Nanobody variants against an anti-sigma regulatory factor

The target is an anti-sigma regulatory factor from Actinomycetota.

Target sequence: MVDTIDLAVPADPIYVGLIRSAAAHIAAHADLTLDAIDDLRLAVDEAFAVLIAHNPESGTVSVRFHIHADHLAVEMTGPSGGPEPDRSSFAWTVLTALVHEVTTEVLPGKLVKLTLTAKAVASA

Starting nanobody, numbered sequentially along the chain: QLQLVESGGGLVQAGGSMRLSCAASGSVIDYVMGWHRQAPGKQRELVAAILGNGTIYDDSVKGRFTISRDNTKNTVYLQMNSLKVEDTAVYYCARREMGGKGFAYWGQGTQVTVSS

The two are predicted to dock like this:
Amino acid sequence: MVDTIDLAVPADPIYVGLIRSAAAHIAAHADLTLDAIDDLRLAVDEAFAVLIAHNPESGTVSVRFHIHADHLAVEMTGPSGGPEPDRSSFAWTVLTALVHEVTTEVLPGKLVKLTLTAKAVASA
Amino acid sequence: QLQLVESGGGLVQAGGSMRLSCAASGSVIDYVMGWHRQAPGKQRELVAAILGNGTIYDDSVKGRFTISRDNTKNTVYLQMNSLKVEDTAVYYCARREMGGKGFAYWGQGTQVTVSS
Repeated sequence: MVDTIDLAVPADPIYVGLIRSAAAHIAAHADLTLDAIDDLRLAVDEAFAVLIAHNPESGTVSVRFHIHADHLAVEMTGPSGGPEPDRSSFAWTVLTALVHEVTTEVLPGKLVKLTLTAKAVASA
Repeated sequence: QLQLVESGGGLVQAGGSMRLSCAASGSVIDYVMGWHRQAPGKQRELVAAILGNGTIYDDSVKGRFTISRDNTKNTVYLQMNSLKVEDTAVYYCARREMGGKGFAYWGQGTQVTVSS
């Protein structure tokens, strides 16, 4: 069973706190450990930064949370205005150190999607 | 305003050890904290970062340097072992800004000089 939660904010740093707070709350419901929740909060901050880094105009960062039995997937889409994030960048290194998996996808309209996968507590 | 103050730098012989400290006027626990260095004539480069429950090291310092933090003292440390002449640089503590700003808060730096 997969629950889905959607959130959208302007592509402005003052709103990243809302996404971070939502991620922490949802991660607690998805049975992530306290350490994994803390890591996801930082990962969401970094992903937001990647998605707005090259945006010369205001746009929207859209977030979709997928709550699975054994993991939480967080899809973040923003108006990057450019190429797929550089896998050799410090930002990429940060993301991969904080969550189980990070993937990227370039979408129509110069949008970029980052998907962060955080594992829930191990089932018995 | 967040203030970051580095200490512990100085002169050390190659093969020696040194510990740098970064005292923050605010919290370090919920942030990516980093040590960067800048050698004469070179660009500032990341040396190590501590984030959540993980650490990141530049390949040139792996196995020799260890980043850590004491959240009760709002202090980040860099333990540097097996120092080489090429580690000579000004070392900066930095805190990564939330929401797209990268490393936005920087200390004034501490000089580390490794003599042969």

All structures and binding outcomes described here are computer predictions, not measurements.

(1) The first variant carries p.Gly54Lys in the binder's CDR2, where glycine makes no steady target contact. The modelled interaction gets stronger, and this variant becomes the template for further changes. Lys54 forms a salt bridge with target Asp39, while binder Ile56 loses contact with target Phe90. The added charge pair probably explains the gain.

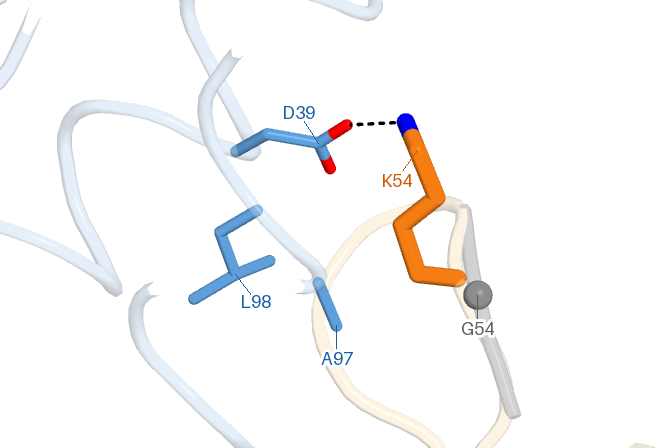
The change p.Gly54Lys with target Asp39, Ala97 and Leu98, showing the old residue in gray, the new in orange and the target in blue. In every panel, a dashed line is a polar contact in that particular model; some don't hold up in repeat predictions, and the text doesn't count them.

(2) Next, p.Asn53Ser is combined with p.Gly100Ala. In CDR2, Asn53 hydrogen-bonds to target Asp39 and the backbone of Asp35; in CDR3, Gly100 grazes target Ala49. The pair strengthens the modelled interaction, and both changes enter the template. Ser53 keeps the Asp39 bonds and lies against Asp35 without bonding to its backbone. Ala100 has no steady contact, and the binder's own Ala49 leaves target Phe90. Serine may fit better beside the aspartates, but this variant cannot separate the two changes.

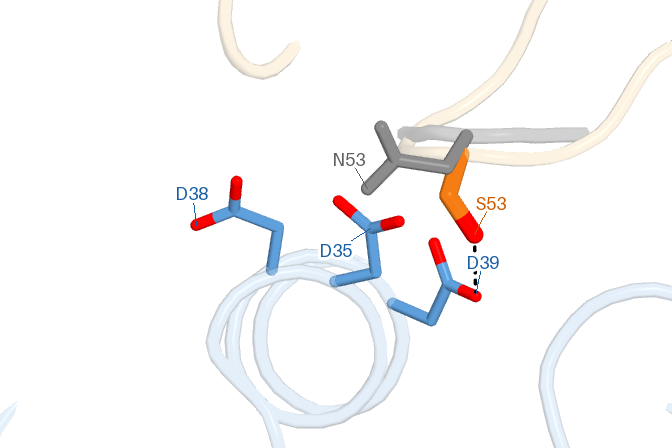
The change p.Asn53Ser with target Asp35, Asp38 and Asp39.

(3) The changes p.Ser53Lys and p.Arg96Ala replace the serine bonded to target Asp39 and a CDR3 arginine that pairs with target Glu46 and rests on Phe90. The modelled interaction is much weaker, so the template stands. No reliable binding arrangement emerges. Crowding at position 53 or loss of the arginine's salt bridge could be responsible.

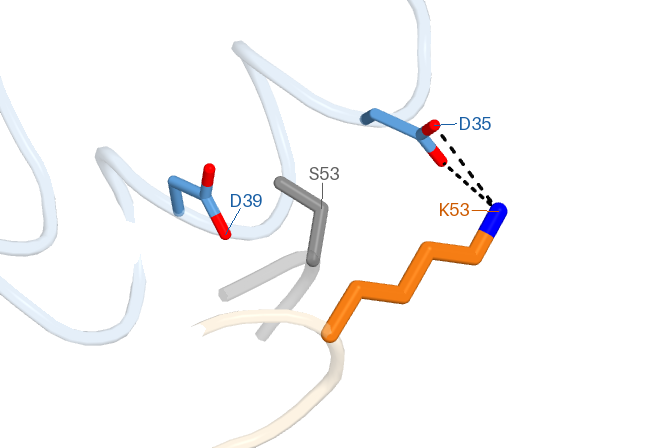
The change p.Ser53Lys with target Asp35 and Asp39.

(4) With p.Ser53Tyr and p.Arg96Phe, aromatic rings replace the same partners of target Asp39 and Glu46. A large weakening of the modelled interaction follows, and neither is kept. The binder again cannot be placed with confidence. Rings presumably substitute poorly for a small hydroxyl-bearing residue and a positive charge, though their individual effects are unresolved.

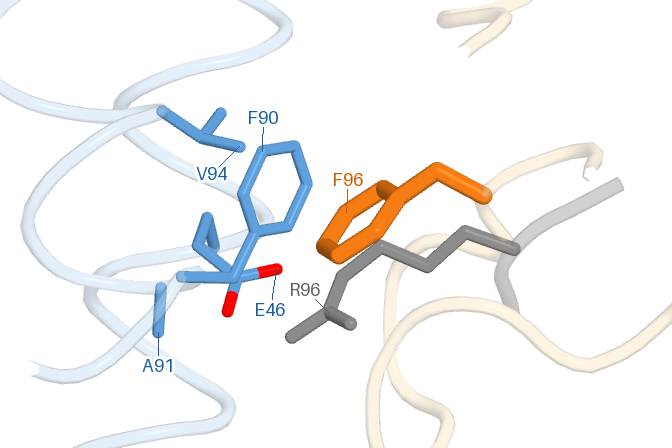
The change p.Arg96Phe with target Glu46, Phe90, Ala91 and Val94.

(5) This variant joins p.Ser53Arg and p.Lys54Arg, replacing two residues that engage target Asp39, the serine also touching Asp35. The modelled interaction weakens sharply, and the template is retained. Arg53 forms salt bridges with both aspartates, while Arg54 pairs with Asp39 and touches target Leu98. These apparently favorable contacts do not explain the result; two adjacent arginines may be too bulky.

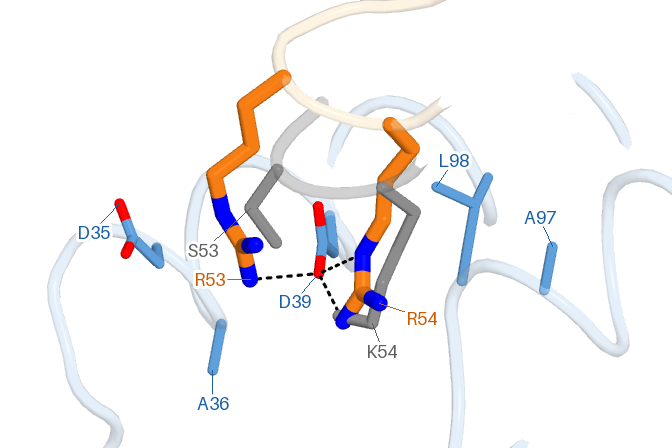
The changes p.Ser53Arg and p.Lys54Arg with target Asp35, Asp39 and Leu98.

(6) In CDR1, p.Asp30Gly removes an aspartate that forms a salt bridge with target Arg41 and, through its backbone, a hydrogen bond with target Arg20. The result is a stronger modelled interaction, and Gly30 joins the template. Glycine only brushes target Leu42, so contacts do not account for the gain. Greater loop freedom, or less negative charge near an acidic surface, may help.

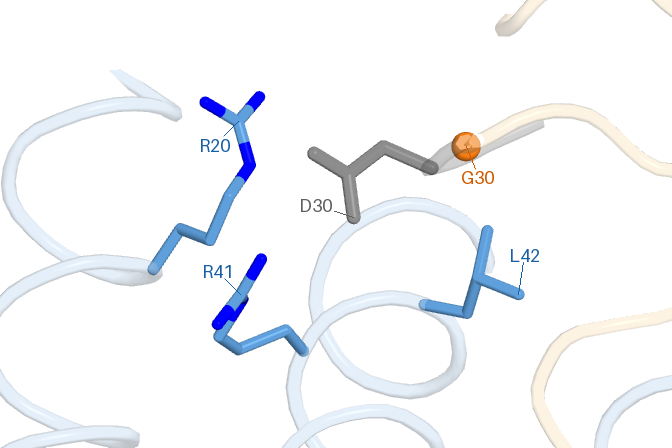
The change p.Asp30Gly with target Arg20, Arg41 and Leu42.

(7) The change p.Leu51Asn replaces a CDR2 leucine lying against target Val94 and Leu98. It makes the modelled interaction much weaker and is dropped. The predicted complex is too uncertain to assign contacts. A polar amide is probably a poor partner for these two hydrophobic helix residues.

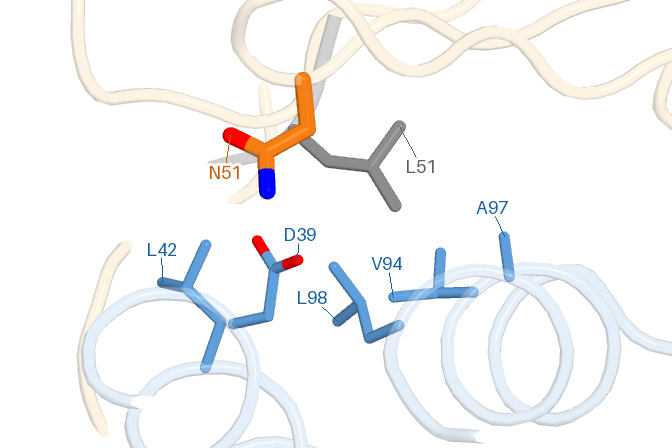
The change p.Leu51Asn with target Leu42, Val94, Ala97 and Leu98.

(8) Here p.Lys54Arg accompanies p.Ile56Val in CDR2. Lys54 pairs with target Asp39, and Ile56 touches target Ala97. The modelled interaction becomes far weaker, and both changes are discarded. Arg54 keeps the salt bridge, while Val56 contacts target Thr93 instead of Ala97. Binder Ala49 regains target Phe90, and binder Met98 loses target Pro13. Either change could disturb the fit despite conserving side-chain character.

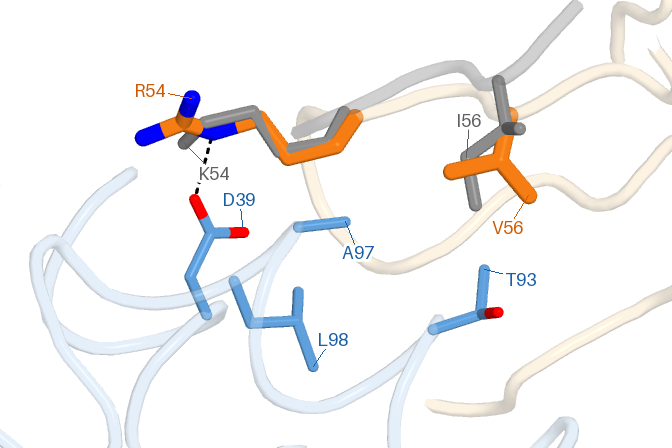
The changes p.Lys54Arg and p.Ile56Val with target Asp39, Thr93 and Ala97.

(9) With p.Gly30Leu, a hydrophobic side chain appears where glycine skims target Leu42. The modelled interaction gets weaker, so Gly30 stays. Leu30 lies against target Arg41, and that charged neighborhood may suit a nonpolar group poorly.

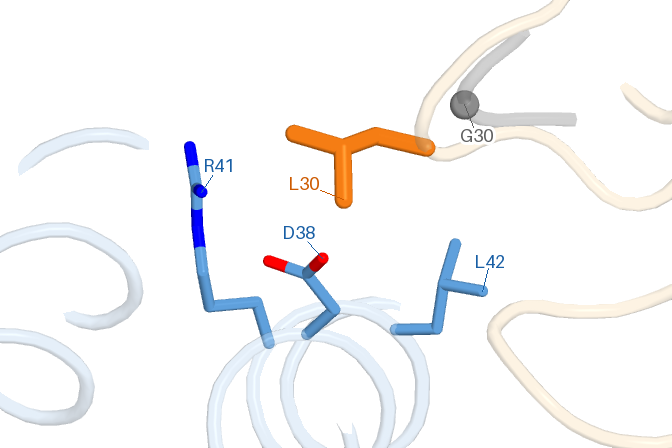
The change p.Gly30Leu with target Asp38, Arg41 and Leu42.

(10) In CDR2, p.Gly52Ser alters a glycine in marginal contact with target Asp39 and Leu42. This weakens the modelled interaction and is not carried forward. Ser52 meets target Asp38 and Leu42 and hydrogen-bonds to the backbone and side chain of Asp39. Binder Ile56 gains target Thr93 and Val94, but binder Met98 loses target Pro13 and Val16. Even a small side chain here may shift how the binder sits, outweighing the new bonds.

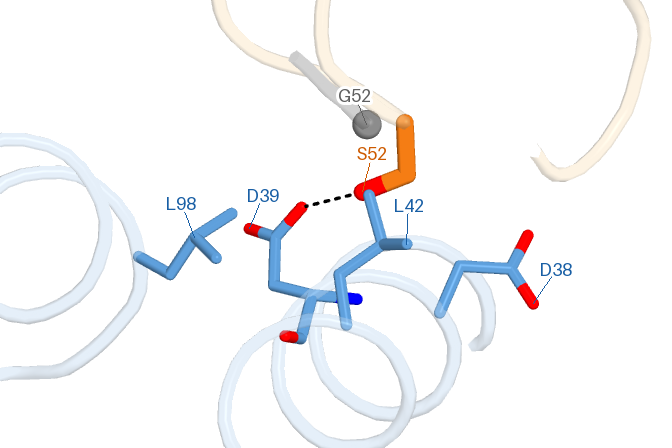
The change p.Gly52Ser with target Asp38, Asp39 and Leu42.

(11) The change p.Gly30Asn puts a neutral amide in place of the glycine near target Leu42. The modelled interaction is essentially unchanged, and the template keeps glycine. Asn30 makes only glancing contact with target Arg41 and Leu42. The position seems to tolerate a neutral polar side chain better than an acidic or hydrophobic one.

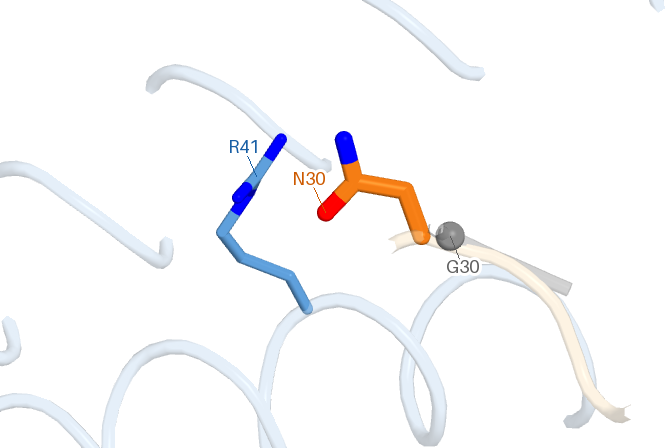
The change p.Gly30Asn with target Arg41.

(12) On its own, p.Arg96Met replaces the arginine that contacts target Glu46 and Phe90. A much weaker modelled interaction results, leaving Arg96 in place. Met96 still rests on Phe90 but cannot form the salt bridge, and binder Ile56 loses target Ala97. This suggests that nonpolar contact at position 96 is insufficient without the positive charge.

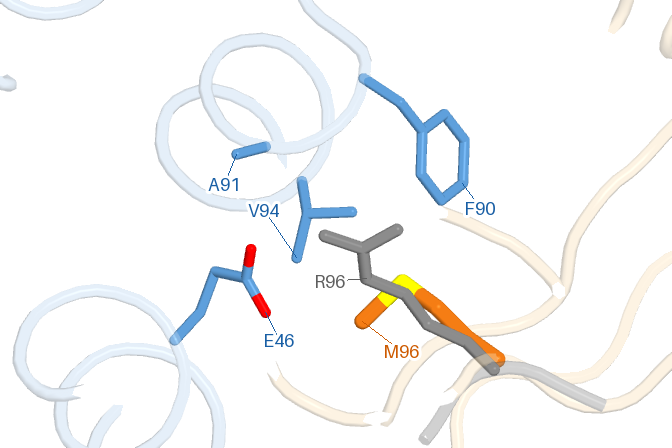
The change p.Arg96Met with target Glu46, Phe90, Ala91 and Val94.

(13) In p.Gly52Tyr, a large ring replaces the glycine that lightly touches target Asp39 and Leu42. The modelled interaction weakens greatly, and the variant is set aside. Tyr52 lies against target Asp38 and Leu42. Binder Ile56 and Arg96 add packing with target Thr93 and Glu46, respectively, while binder Met98 again loses target Pro13 and Val16. Tyrosine costs more than serine, consistent with limited room at this position.

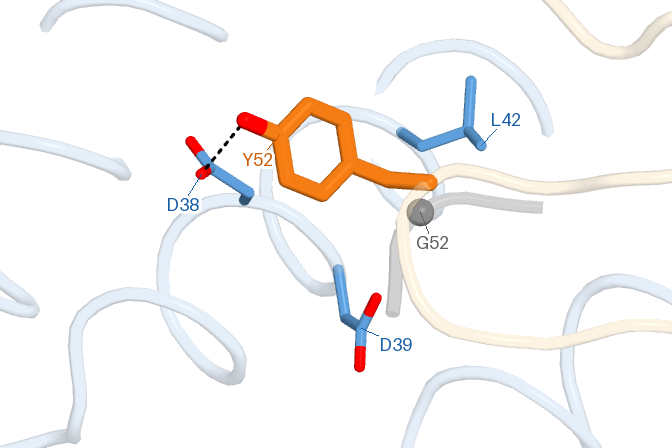
The change p.Gly52Tyr with target Asp38, Asp39 and Leu42.

(14) The change p.Ser53Asn restores the starting residue where serine touches target Asp35 and bonds to Asp39. The modelled interaction is far weaker, so serine remains. Asn53 keeps those contacts and recovers the bond to the Asp35 backbone, while binder Ile56 trades target Ala97 for Thr93. The extra bond evidently does not compensate, perhaps because the larger side chain fits less well. Since Ala100 is still present, this points to serine as a source of the gain in variant 2.

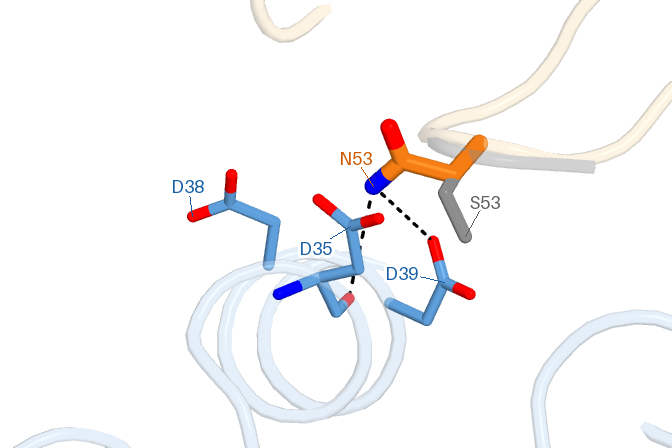
The change p.Ser53Asn with target Asp35, Asp38 and Asp39.

(15) With p.Leu51Tyr, an aromatic residue takes over from the leucine touching target Val94 and Leu98. The modelled interaction gets much weaker, and the template is unaltered. Tyr51 reaches both residues as well as target Leu42 and Ala97. Binder Met98 moves from target Pro13 and Val16 to Leu42, the backbone of binder Gly99 bonds to target Glu46, and binder Ile56 loses Ala97. Despite its wider reach, the ring may be too large for this hydrophobic patch.

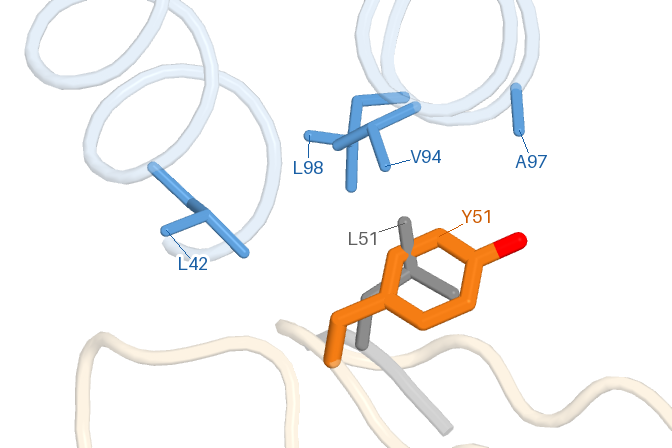
The change p.Leu51Tyr with target Leu42, Val94, Ala97 and Leu98.

(16) The change p.Ser53His sets an imidazole ring where serine meets target Asp35 and Asp39. It greatly weakens the modelled interaction and is not adopted. His53 hydrogen-bonds to Asp35 and touches target Asp38, but only its backbone still bonds to Asp39. Every variant that replaces Ser53 with something larger fares much worse, suggesting a size limit.

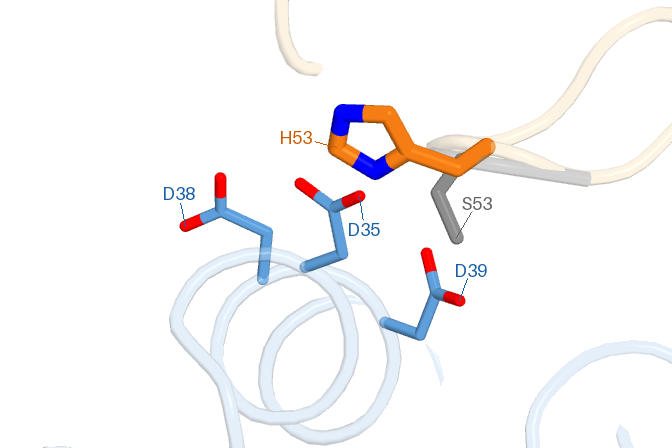
The change p.Ser53His with target Asp35, Asp38 and Asp39.

(17) In p.Leu51Val, the side chain lying against target Val94 and Leu98 is shortened. The modelled interaction becomes much stronger, and Val51 enters the template. Valine retains only the Leu98 contact, but binder Lys54 gains target Ala97 and binder Ile56 gains target Thr93. Binder Met98 exchanges target Pro13 and Val16 for Leu42. A compact hydrophobic residue may let its neighbors settle closer, without asparagine's polarity or tyrosine's bulk.

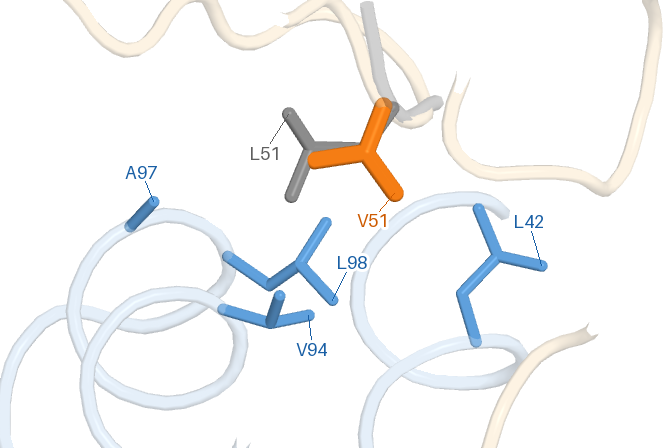
The change p.Leu51Val with target Leu42, Val94, Ala97 and Leu98.

Variant 17 is the best overall, combining p.Asp30Gly, p.Leu51Val, p.Asn53Ser, p.Gly54Lys and p.Gly100Ala. Its interface is confidently predicted, and its modelled interaction is much stronger than that of the starting nanobody.

Final sequence: QLQLVESGGGLVQAGGSMRLSCAASGSVIGYVMGWHRQAPGKQRELVAAIVGSKTIYDDSVKGRFTISRDNTKNTVYLQMNSLKVEDTAVYYCARREMGAKGFAYWGQGTQVTVSS

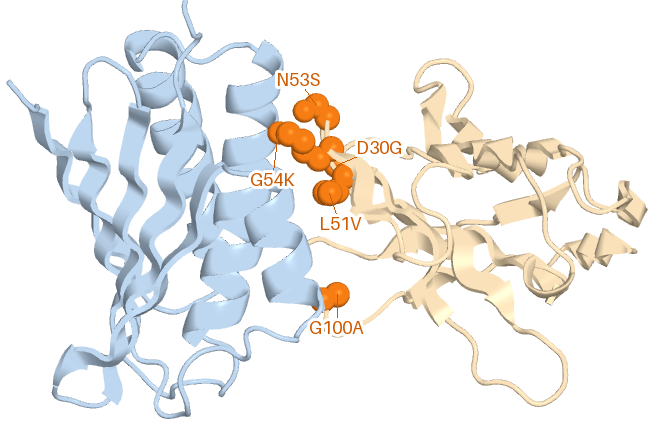
The whole final complex, with the target in pale blue, the binder in pale orange and side chains that differ from the start as orange spheres.

The predictions favor a binder that matches both the acidic and the hydrophobic parts of the target's helices. The acidic part calls for a small hydrogen-bonding serine at binder position 53 beside target Asp35 and Asp39, lysine at 54 paired with Asp39, and arginine at 96 paired with target Glu46, which also bonds to the backbone of binder Gly99. The hydrophobic part favors a compact valine at binder position 51 against target Leu98. Around it, binder Ile56 covers target Thr93 and Ala97, binder Met98 meets target Leu42, and binder Val32, Leu46, Arg96 and Phe103 gather on target Phe90.

Glycine is preferred at binder position 52, and glycine or asparagine at 30; the separate contribution of Ala100 is unknown. The predictions disfavor added bulk at 52 or 53, polar or aromatic residues at 51, aspartate or leucine at 30, and loss of the charge at 96. Within CDR2, they tend to reward a compact fit over extra contacts from a larger side chain.